The target is the replication-associated protein RepA from Streptococcus: MDYCDDYYYYLPKALLFEEEYRDLSPYAIIFYILLLSKKEEAVEMGWVDDDGEIYLAYTREELAGMFGFSTSRITNLKYRLQIADLITVYKHNPLLHQPDRIYVKEL

The starting design is an antibody Fv: VH: QVQLQESGPGLVKPSQTLSLTCSFSGFSLSAPGTIFGWIRQPSGKGLEWLAHIYWRDSKRYNPSLKSRLTISKDTSKNQVSLKITSVTAADTAVYFCAHLDEDSGFYAYWGQGTLVTVSS VL: DIQMTQSTSSLSASVGDRVTITCRASQSINNALNWYQQKPGKAVKLLIYYADNLQSGVPSRFSGSGSGTDYTLTISSLQQEDFATYFCQQERRYPLTFGQGTKLEIK

Computed backbone of the complex, before any changes:
Amino acid sequence: MDYCDDYYYYLPKALLFEEEYRDLSPYAIIFYILLLSKKEEAVEMGWVDDDGEIYLAYTREELAGMFGFSTSRITNLKYRLQIADLITVYKHNPLLHQPDRIYVKEL
Amino acid sequence: QVQLQESGPGLVKPSQTLSLTCSFSGFSLSAPGTIFGWIRQPSGKGLEWLAHIYWRDSKRYNPSLKSRLTISKDTSKNQVSLKITSVTAADTAVYFCAHLDEDSGFYAYWGQGTLVTVSS
Amino acid sequence: DIQMTQSTSSLSASVGDRVTITCRASQSINNALNWYQQKPGKAVKLLIYYADNLQSGVPSRFSGSGSGTDYTLTISSLQQEDFATYFCQQERRYPLTFGQGTKLEIK
């Protein structure tokens, strides 16, 4: 399912109406929508694991720059979305200089 | 600078309603993404979460006290309130209010606490 | 409900010691684990959020680690001002629950 087009990002209605998501802040909702929209780019970047699952491998700094947020806000928003089970994050290995892998749940 | 201060009655008789108020400055109660909570600590014991109120007025309560609790907010006074009905000696505790926003993470700002004693 | 257990209620240590405090959850909490410091007559202070993120203004001698059900707070070189009670707290599921606390005392 497309989550955006050339002019709009699509807001899944579940984020507004499902009880499990109603406590998410506007920034958390916007961050999730933007992450979800990046899944097509992730495929083009080859960010697909051995099981065929798409992940995002942007650094915290890249996410901050793309979305106009501070890196501290990116850290908190990643955490809020994990608590809501909207993303799963596997921590990077600093010895290998790899960014975290972010798996985004589709609604 | 965010500052929180609890205000309470000090002493409450059994069966009465305990009313607590948290006043704060340096922050708007209606700012998006904010959460306020009440936590209590009986003397020499652990912390017990009581309730949350969210910026869109959604509320969460500890089920162990469920129908006895009411949390509310007054945006014009920048205050959050908690009521506990039908109090007993088990409700004797230090009561804290706490504030969370998205940039600071979880309960980043706490009041100093106010002691409430339930005694005849 | 998720129970949080701090197996040690009291620890004695000297200035300069390395101290670890442990916390166990009754079920996996996916790093939704916070650490707080409590001193008599003072407001409670957040130290660590989401298992291993240091809150702004907290000295770098504090660190958090762990995953799943088992979490630790470490103070690398204990200072005079660090004698306090330390609580863990989970935010994975309501009701939010705290460990019973570990009091760190002067040896």

Binder residues carry the prefix H: (heavy chain) or L: (light chain), target residues have none, and numbering is sequential along each chain. All structures and binding effects described here come from computer models and have not been measured.

The site spans two stretches of RepA. In the loop and helix start from D23 to Y27, CDR-H2 gathers around D23, while H:P32 and H:W55 rest against P26. Along the helix from R73 to I83, CDR-H3 meets R73, N76, Y79 and R80, and the light chain covers Y79 and Q82. Just beyond that helix, L:R92 pairs with D85. The starting Fv is the initial working design.

## Mutant H:G105Y

H:G105, in CDR-H3, only grazes N76 and R80. If H:G105Y is made, binding to the target is predicted to be far poorer than that of the working design, so glycine stays. The mutant has no reliable modelled pose, but there may be no room for a ring this close to the helix.

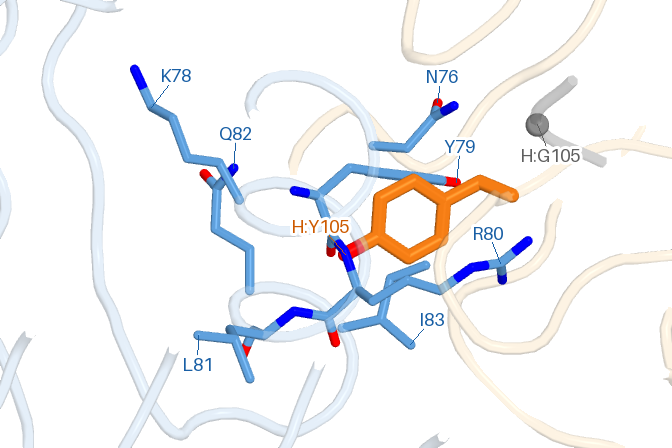
H:G105Y is overlaid on the working design's pose near N76, Y79 and R80, with the old side chain in gray, the new one in orange and target residues in blue. Only one of the repeated predictions is pictured each time, with dashes for its possible hydrogen bonds; the discussion ignores those that don't recur across predictions.

## Mutant H:S104P

The neighbouring H:S104 makes marginal contact with N76. In terms of predicted binding, the H:S104P mutant is impaired, and the change is dropped. Its placement on the target is uncertain. Proline restricts the backbone and removes an amide hydrogen, either of which could disturb the shape of CDR-H3.

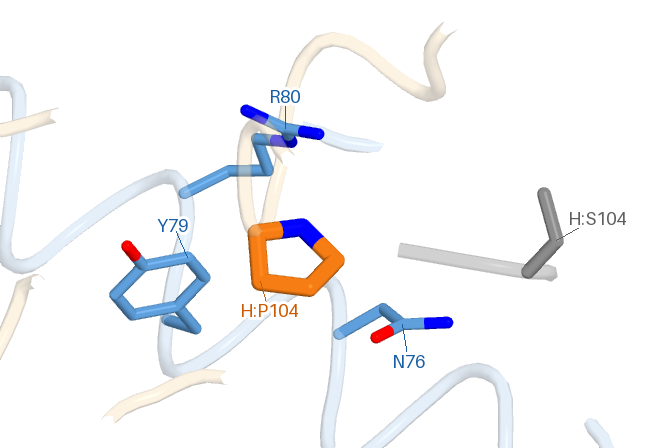
H:S104P is overlaid on the working design's pose beside N76, Y79 and R80.

## Mutant H:D103V

H:D103, also in CDR-H3, forms a salt bridge with R73. Upon the change H:D103V, the complex is expected to form less readily, so aspartate is retained. No dependable pose emerges. Valine cannot pair with arginine, and the loss of that charge pair is the likely cost.

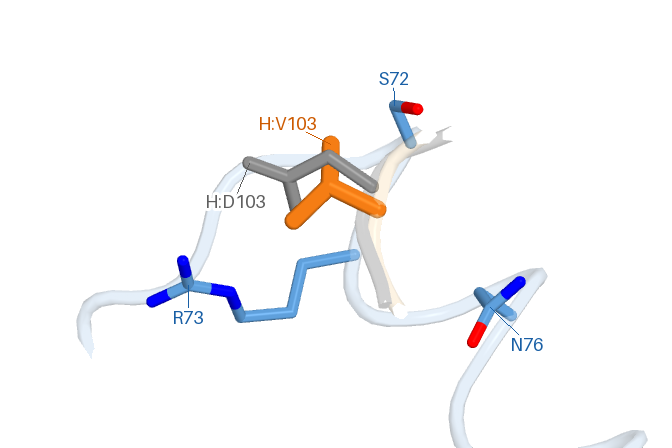
H:D103V is shown with S72, R73 and N76.

## Mutant H:E102R

H:E102 links both stretches of the site: it hydrogen-bonds to S25, lies against Y27 and makes a backbone hydrogen bond with N76. If H:E102R is applied, modelled binding goes down sharply, and the change is rejected. The new contacts cannot be assigned with confidence. A longer, positive side chain probably fits badly near R73 and R80.

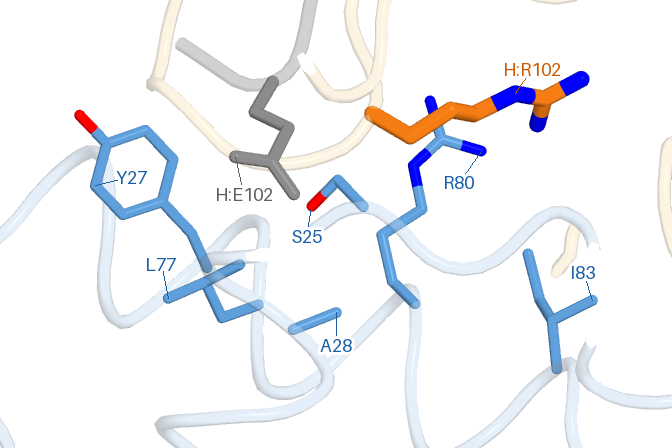
H:E102R is overlaid on the working design's pose among S25, Y27, L77 and R80.

## Mutant L:E91D

L:E91, in CDR-L3, brushes Y79, R80 and I83. Following L:E91D, the complex shows improved predicted binding, and this mutant becomes the working design.

L:D91 sits against Y79 and hydrogen-bonds to it through both side chain and backbone. Elsewhere, L:N53 gains a hydrogen bond to the target's R60 and contact with T75. Since the charge is unchanged, the shorter side chain probably lets the light chain settle closer to the helix.

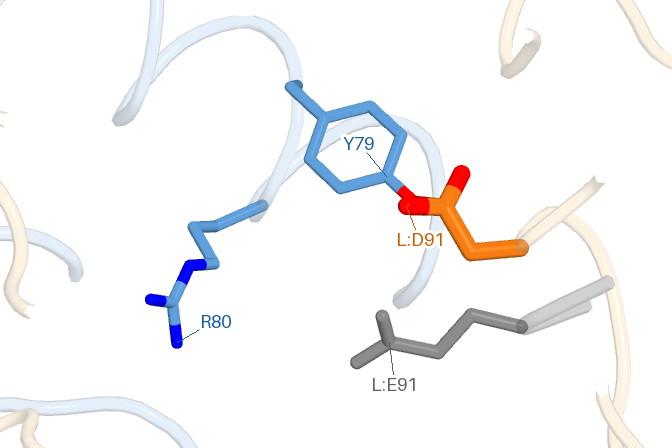
L:E91D is shown with Y79 and R80.

## Mutant L:N53R

L:N53, in CDR-L2, now touches T75 and hydrogen-bonds to the target's R60. After L:N53R, the binder is predicted to hold the target far more loosely than the working design does, so asparagine stays. The model offers no trustworthy pose, but arginine would plausibly replace a hydrogen bond with repulsion from R60.

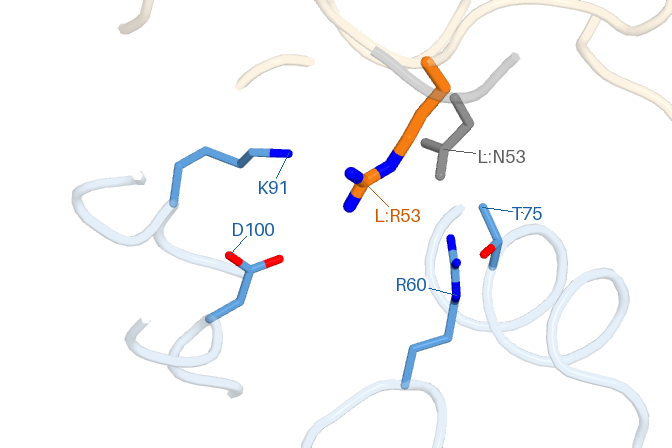
L:N53R is shown with the target's R60, T75 and K91.

## Mutant H:R56L

H:R56, in CDR-H2, lies just within reach of the target's L16 and R22. If H:R56L is made, binding is expected to be far poorer, and the change is discarded. The mutant cannot be placed reliably, and the faint original contacts do not explain so large a loss.

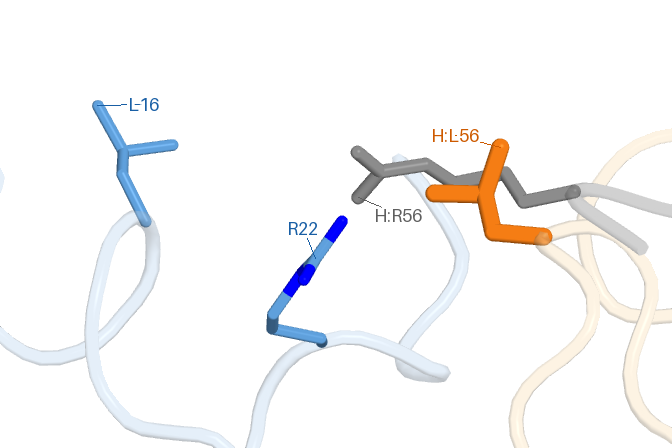
H:R56L is shown with the target's L16 and R22.

## Mutant H:S58D

H:S58, in the same loop, hydrogen-bonds to D23. In computed binding, the H:S58D mutant is severely impaired, so serine is kept. Its pose is unresolved. The likely reason is that a hydroxyl able to donate a hydrogen bond to D23 gives way to a carboxylate that repels it.

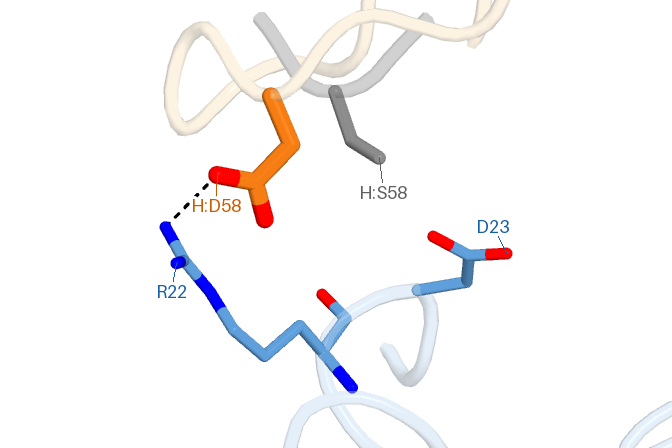
H:S58D is shown with R22 and D23.

## Mutant H:P32L

H:P32, in CDR-H1, rests against P26. Upon the change H:P32L, the complex is predicted to form less readily, and proline remains. Leucine still lies against P26, so the contacts do not account for the decline. Proline may help by holding the loop in shape.

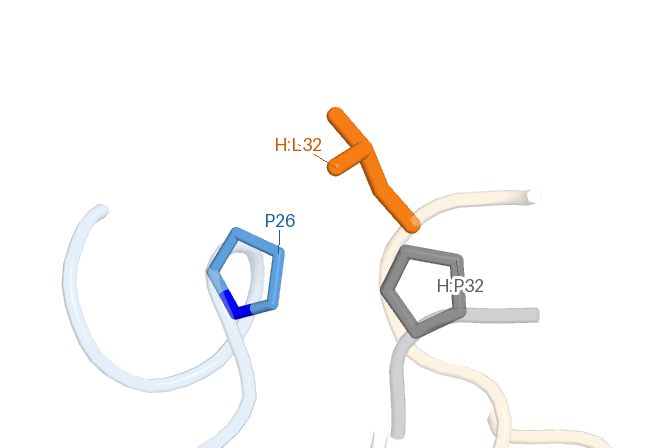
H:P32L is shown with P26.

## Mutant H:G33E

The adjacent H:G33 has only glancing contact with S25 and R80. If H:G33E is applied, binding is expected to go down steeply, so the change is not adopted. No convincing pose is obtained. Glutamate may be too large for this spot, or the loop may need a backbone conformation that favors glycine.

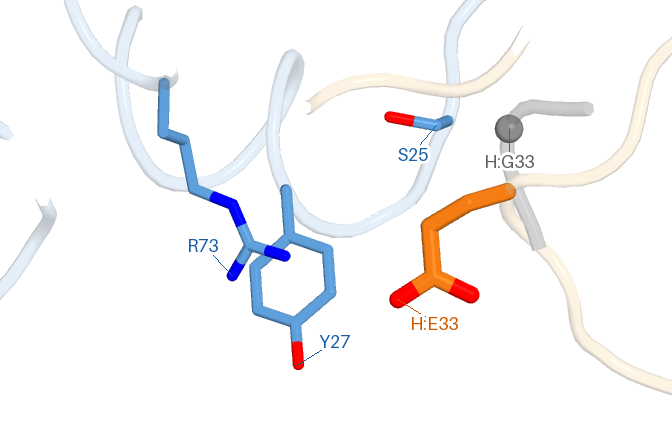
H:G33E is shown with S25, Y27 and R73.

## Mutant L:A32I

In the working design, L:A32 of CDR-L1 only just reaches Y79 and I83. Following L:A32I, the complex shows greatly improved modelled binding, and the change is carried forward with L:E91D.

L:I32 nestles against Y79, Q82 and I83. H:F106 gains packing with Y79, L:N34 a hydrogen bond to Y79, and L:N30 a backbone hydrogen bond with Q82. Packing is lost between H:E102 and Y27 and between L:N53 and T75. The larger nonpolar side chain probably fills space that alanine leaves open, outweighing those losses.

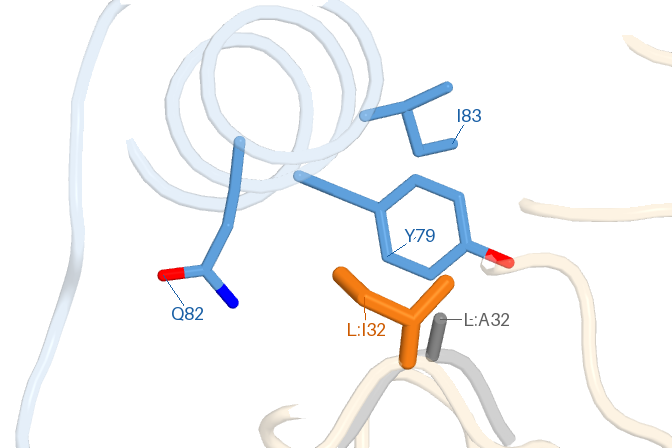
L:A32I is shown with Y79, Q82 and I83.

## Mutant L:N30D

L:N30, in CDR-L1, now makes a backbone hydrogen bond with Q82. After L:N30D, the binder is predicted to hold the target about as tightly as the working design does, and asparagine is left in place. The bond persists, presumably because it depends little on which of these side chains is present. Elsewhere, H:R56 comes close to the like-charged R22 with no evident net cost.

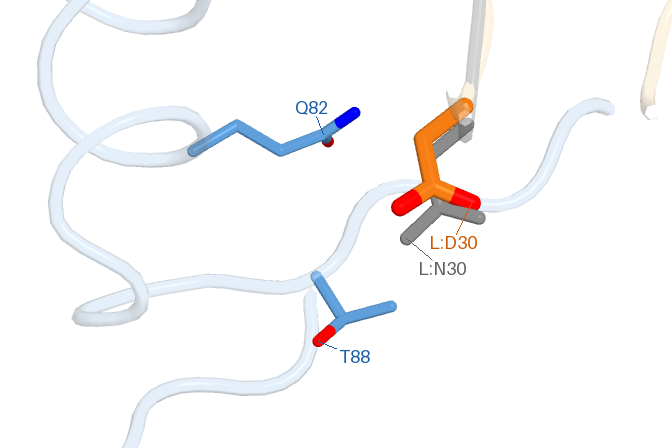
L:N30D is shown with Q82 and T88.

## Mutant H:R60K

H:R60, in CDR-H2, forms a salt bridge with D23. If H:R60K is made, predicted binding is comparable, and the working design keeps arginine. Lysine makes no persistent contact with the target. The bridge may therefore add little, or a nearby positive charge may be enough.

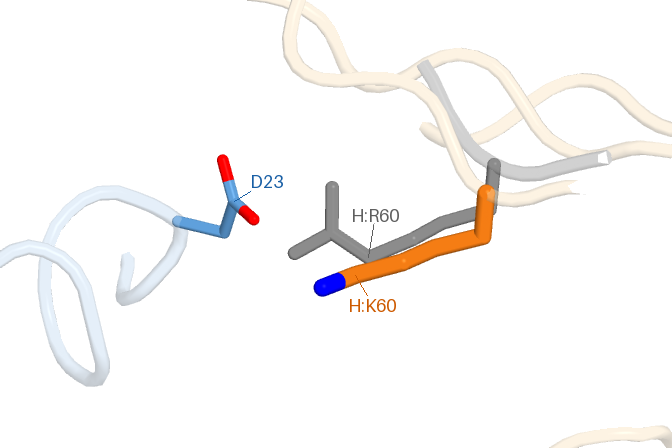
H:R60K is shown with D23.

## Mutant H:L100Y

H:L100, in CDR-H3, makes scant contact with R80. In terms of predicted binding, the H:L100Y mutant is improved, and it becomes the working design.

H:Y100 lies against N76 and R80. H:E102 gains packing with R73, H:S104 forms a backbone hydrogen bond with N76, and L:N53 regains T75, while L:R93 loses a hydrogen bond to the I83 backbone. The ring probably spans a gap to the helix that leucine cannot close.

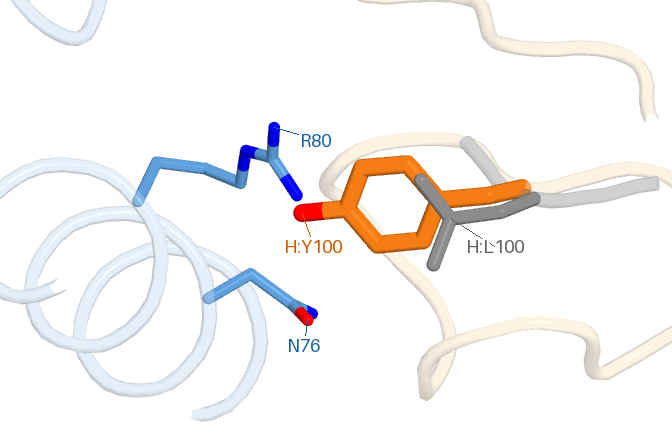
H:L100Y is shown with N76 and R80.

## Mutant L:R93K

L:R93, in CDR-L3, forms a salt bridge with D85. Following L:R93K, the complex shows essentially unchanged computed binding, and arginine is retained. Lysine finds no stable partner, and L:R92 loses its hydrogen bond to the Q82 backbone. These contacts around the end of the helix appear to contribute little.

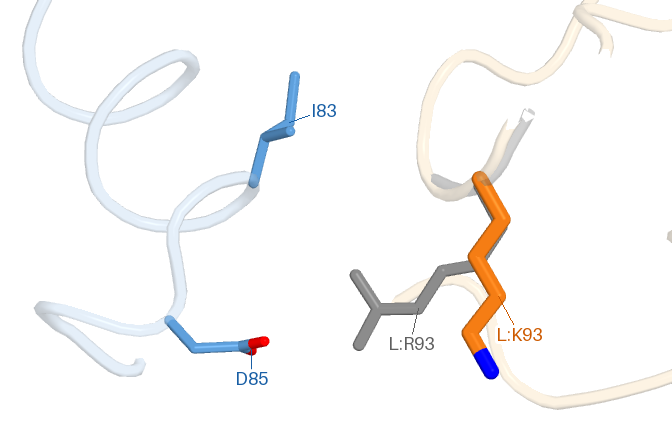
L:R93K is shown with I83 and D85.

## Final design

The best design is L:E91D/L:A32I/H:L100Y, which has a confidently modelled interface and is predicted to bind far better than the starting Fv.

Its sequence is: VH: QVQLQESGPGLVKPSQTLSLTCSFSGFSLSAPGTIFGWIRQPSGKGLEWLAHIYWRDSKRYNPSLKSRLTISKDTSKNQVSLKITSVTAADTAVYFCAHYDEDSGFYAYWGQGTLVTVSS VL: DIQMTQSTSSLSASVGDRVTITCRASQSINNILNWYQQKPGKAVKLLIYYADNLQSGVPSRFSGSGSGTDYTLTISSLQQEDFATYFCQQDRRYPLTFGQGTKLEIK

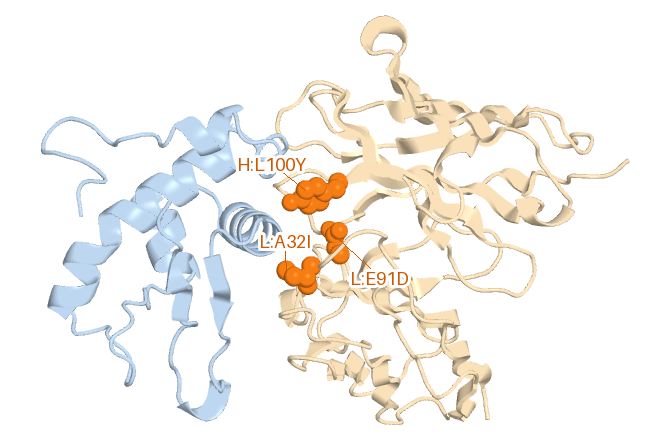
The whole final complex is shown with the target in pale blue, the binder in pale orange and the side chains changed by L:E91D/L:A32I/H:L100Y as orange spheres.

## What the predictions favor

The predictions favor a close fit along the helix from R73 to I83, especially around Y79. They prefer a branched nonpolar isoleucine at L:32, an aromatic tyrosine at H:100, and the shorter acid at L:91, which in the final design hydrogen-bonds to Y79 and forms a salt bridge with R80. Polar partners also matter: acids at H:102 and H:103 for S25 and R73, a hydroxyl at H:58 for D23, and a neutral amide at L:53 for the target's R60. Proline at H:32 and arginine at H:56 are both preferred over leucine, for reasons the contacts leave open.

The predictions disfavor large residues in place of H:G33 and H:G105, proline at H:104, valine at H:103, arginine at H:102 or L:53, and an acid at H:58 facing D23. Conservative changes at L:30, H:60 and L:93 are tolerated, even where a salt bridge disappears. The modelled gains come from adjusting side-chain size and shape where the binder only skims the helix, while keeping the glycines at H:33 and H:105.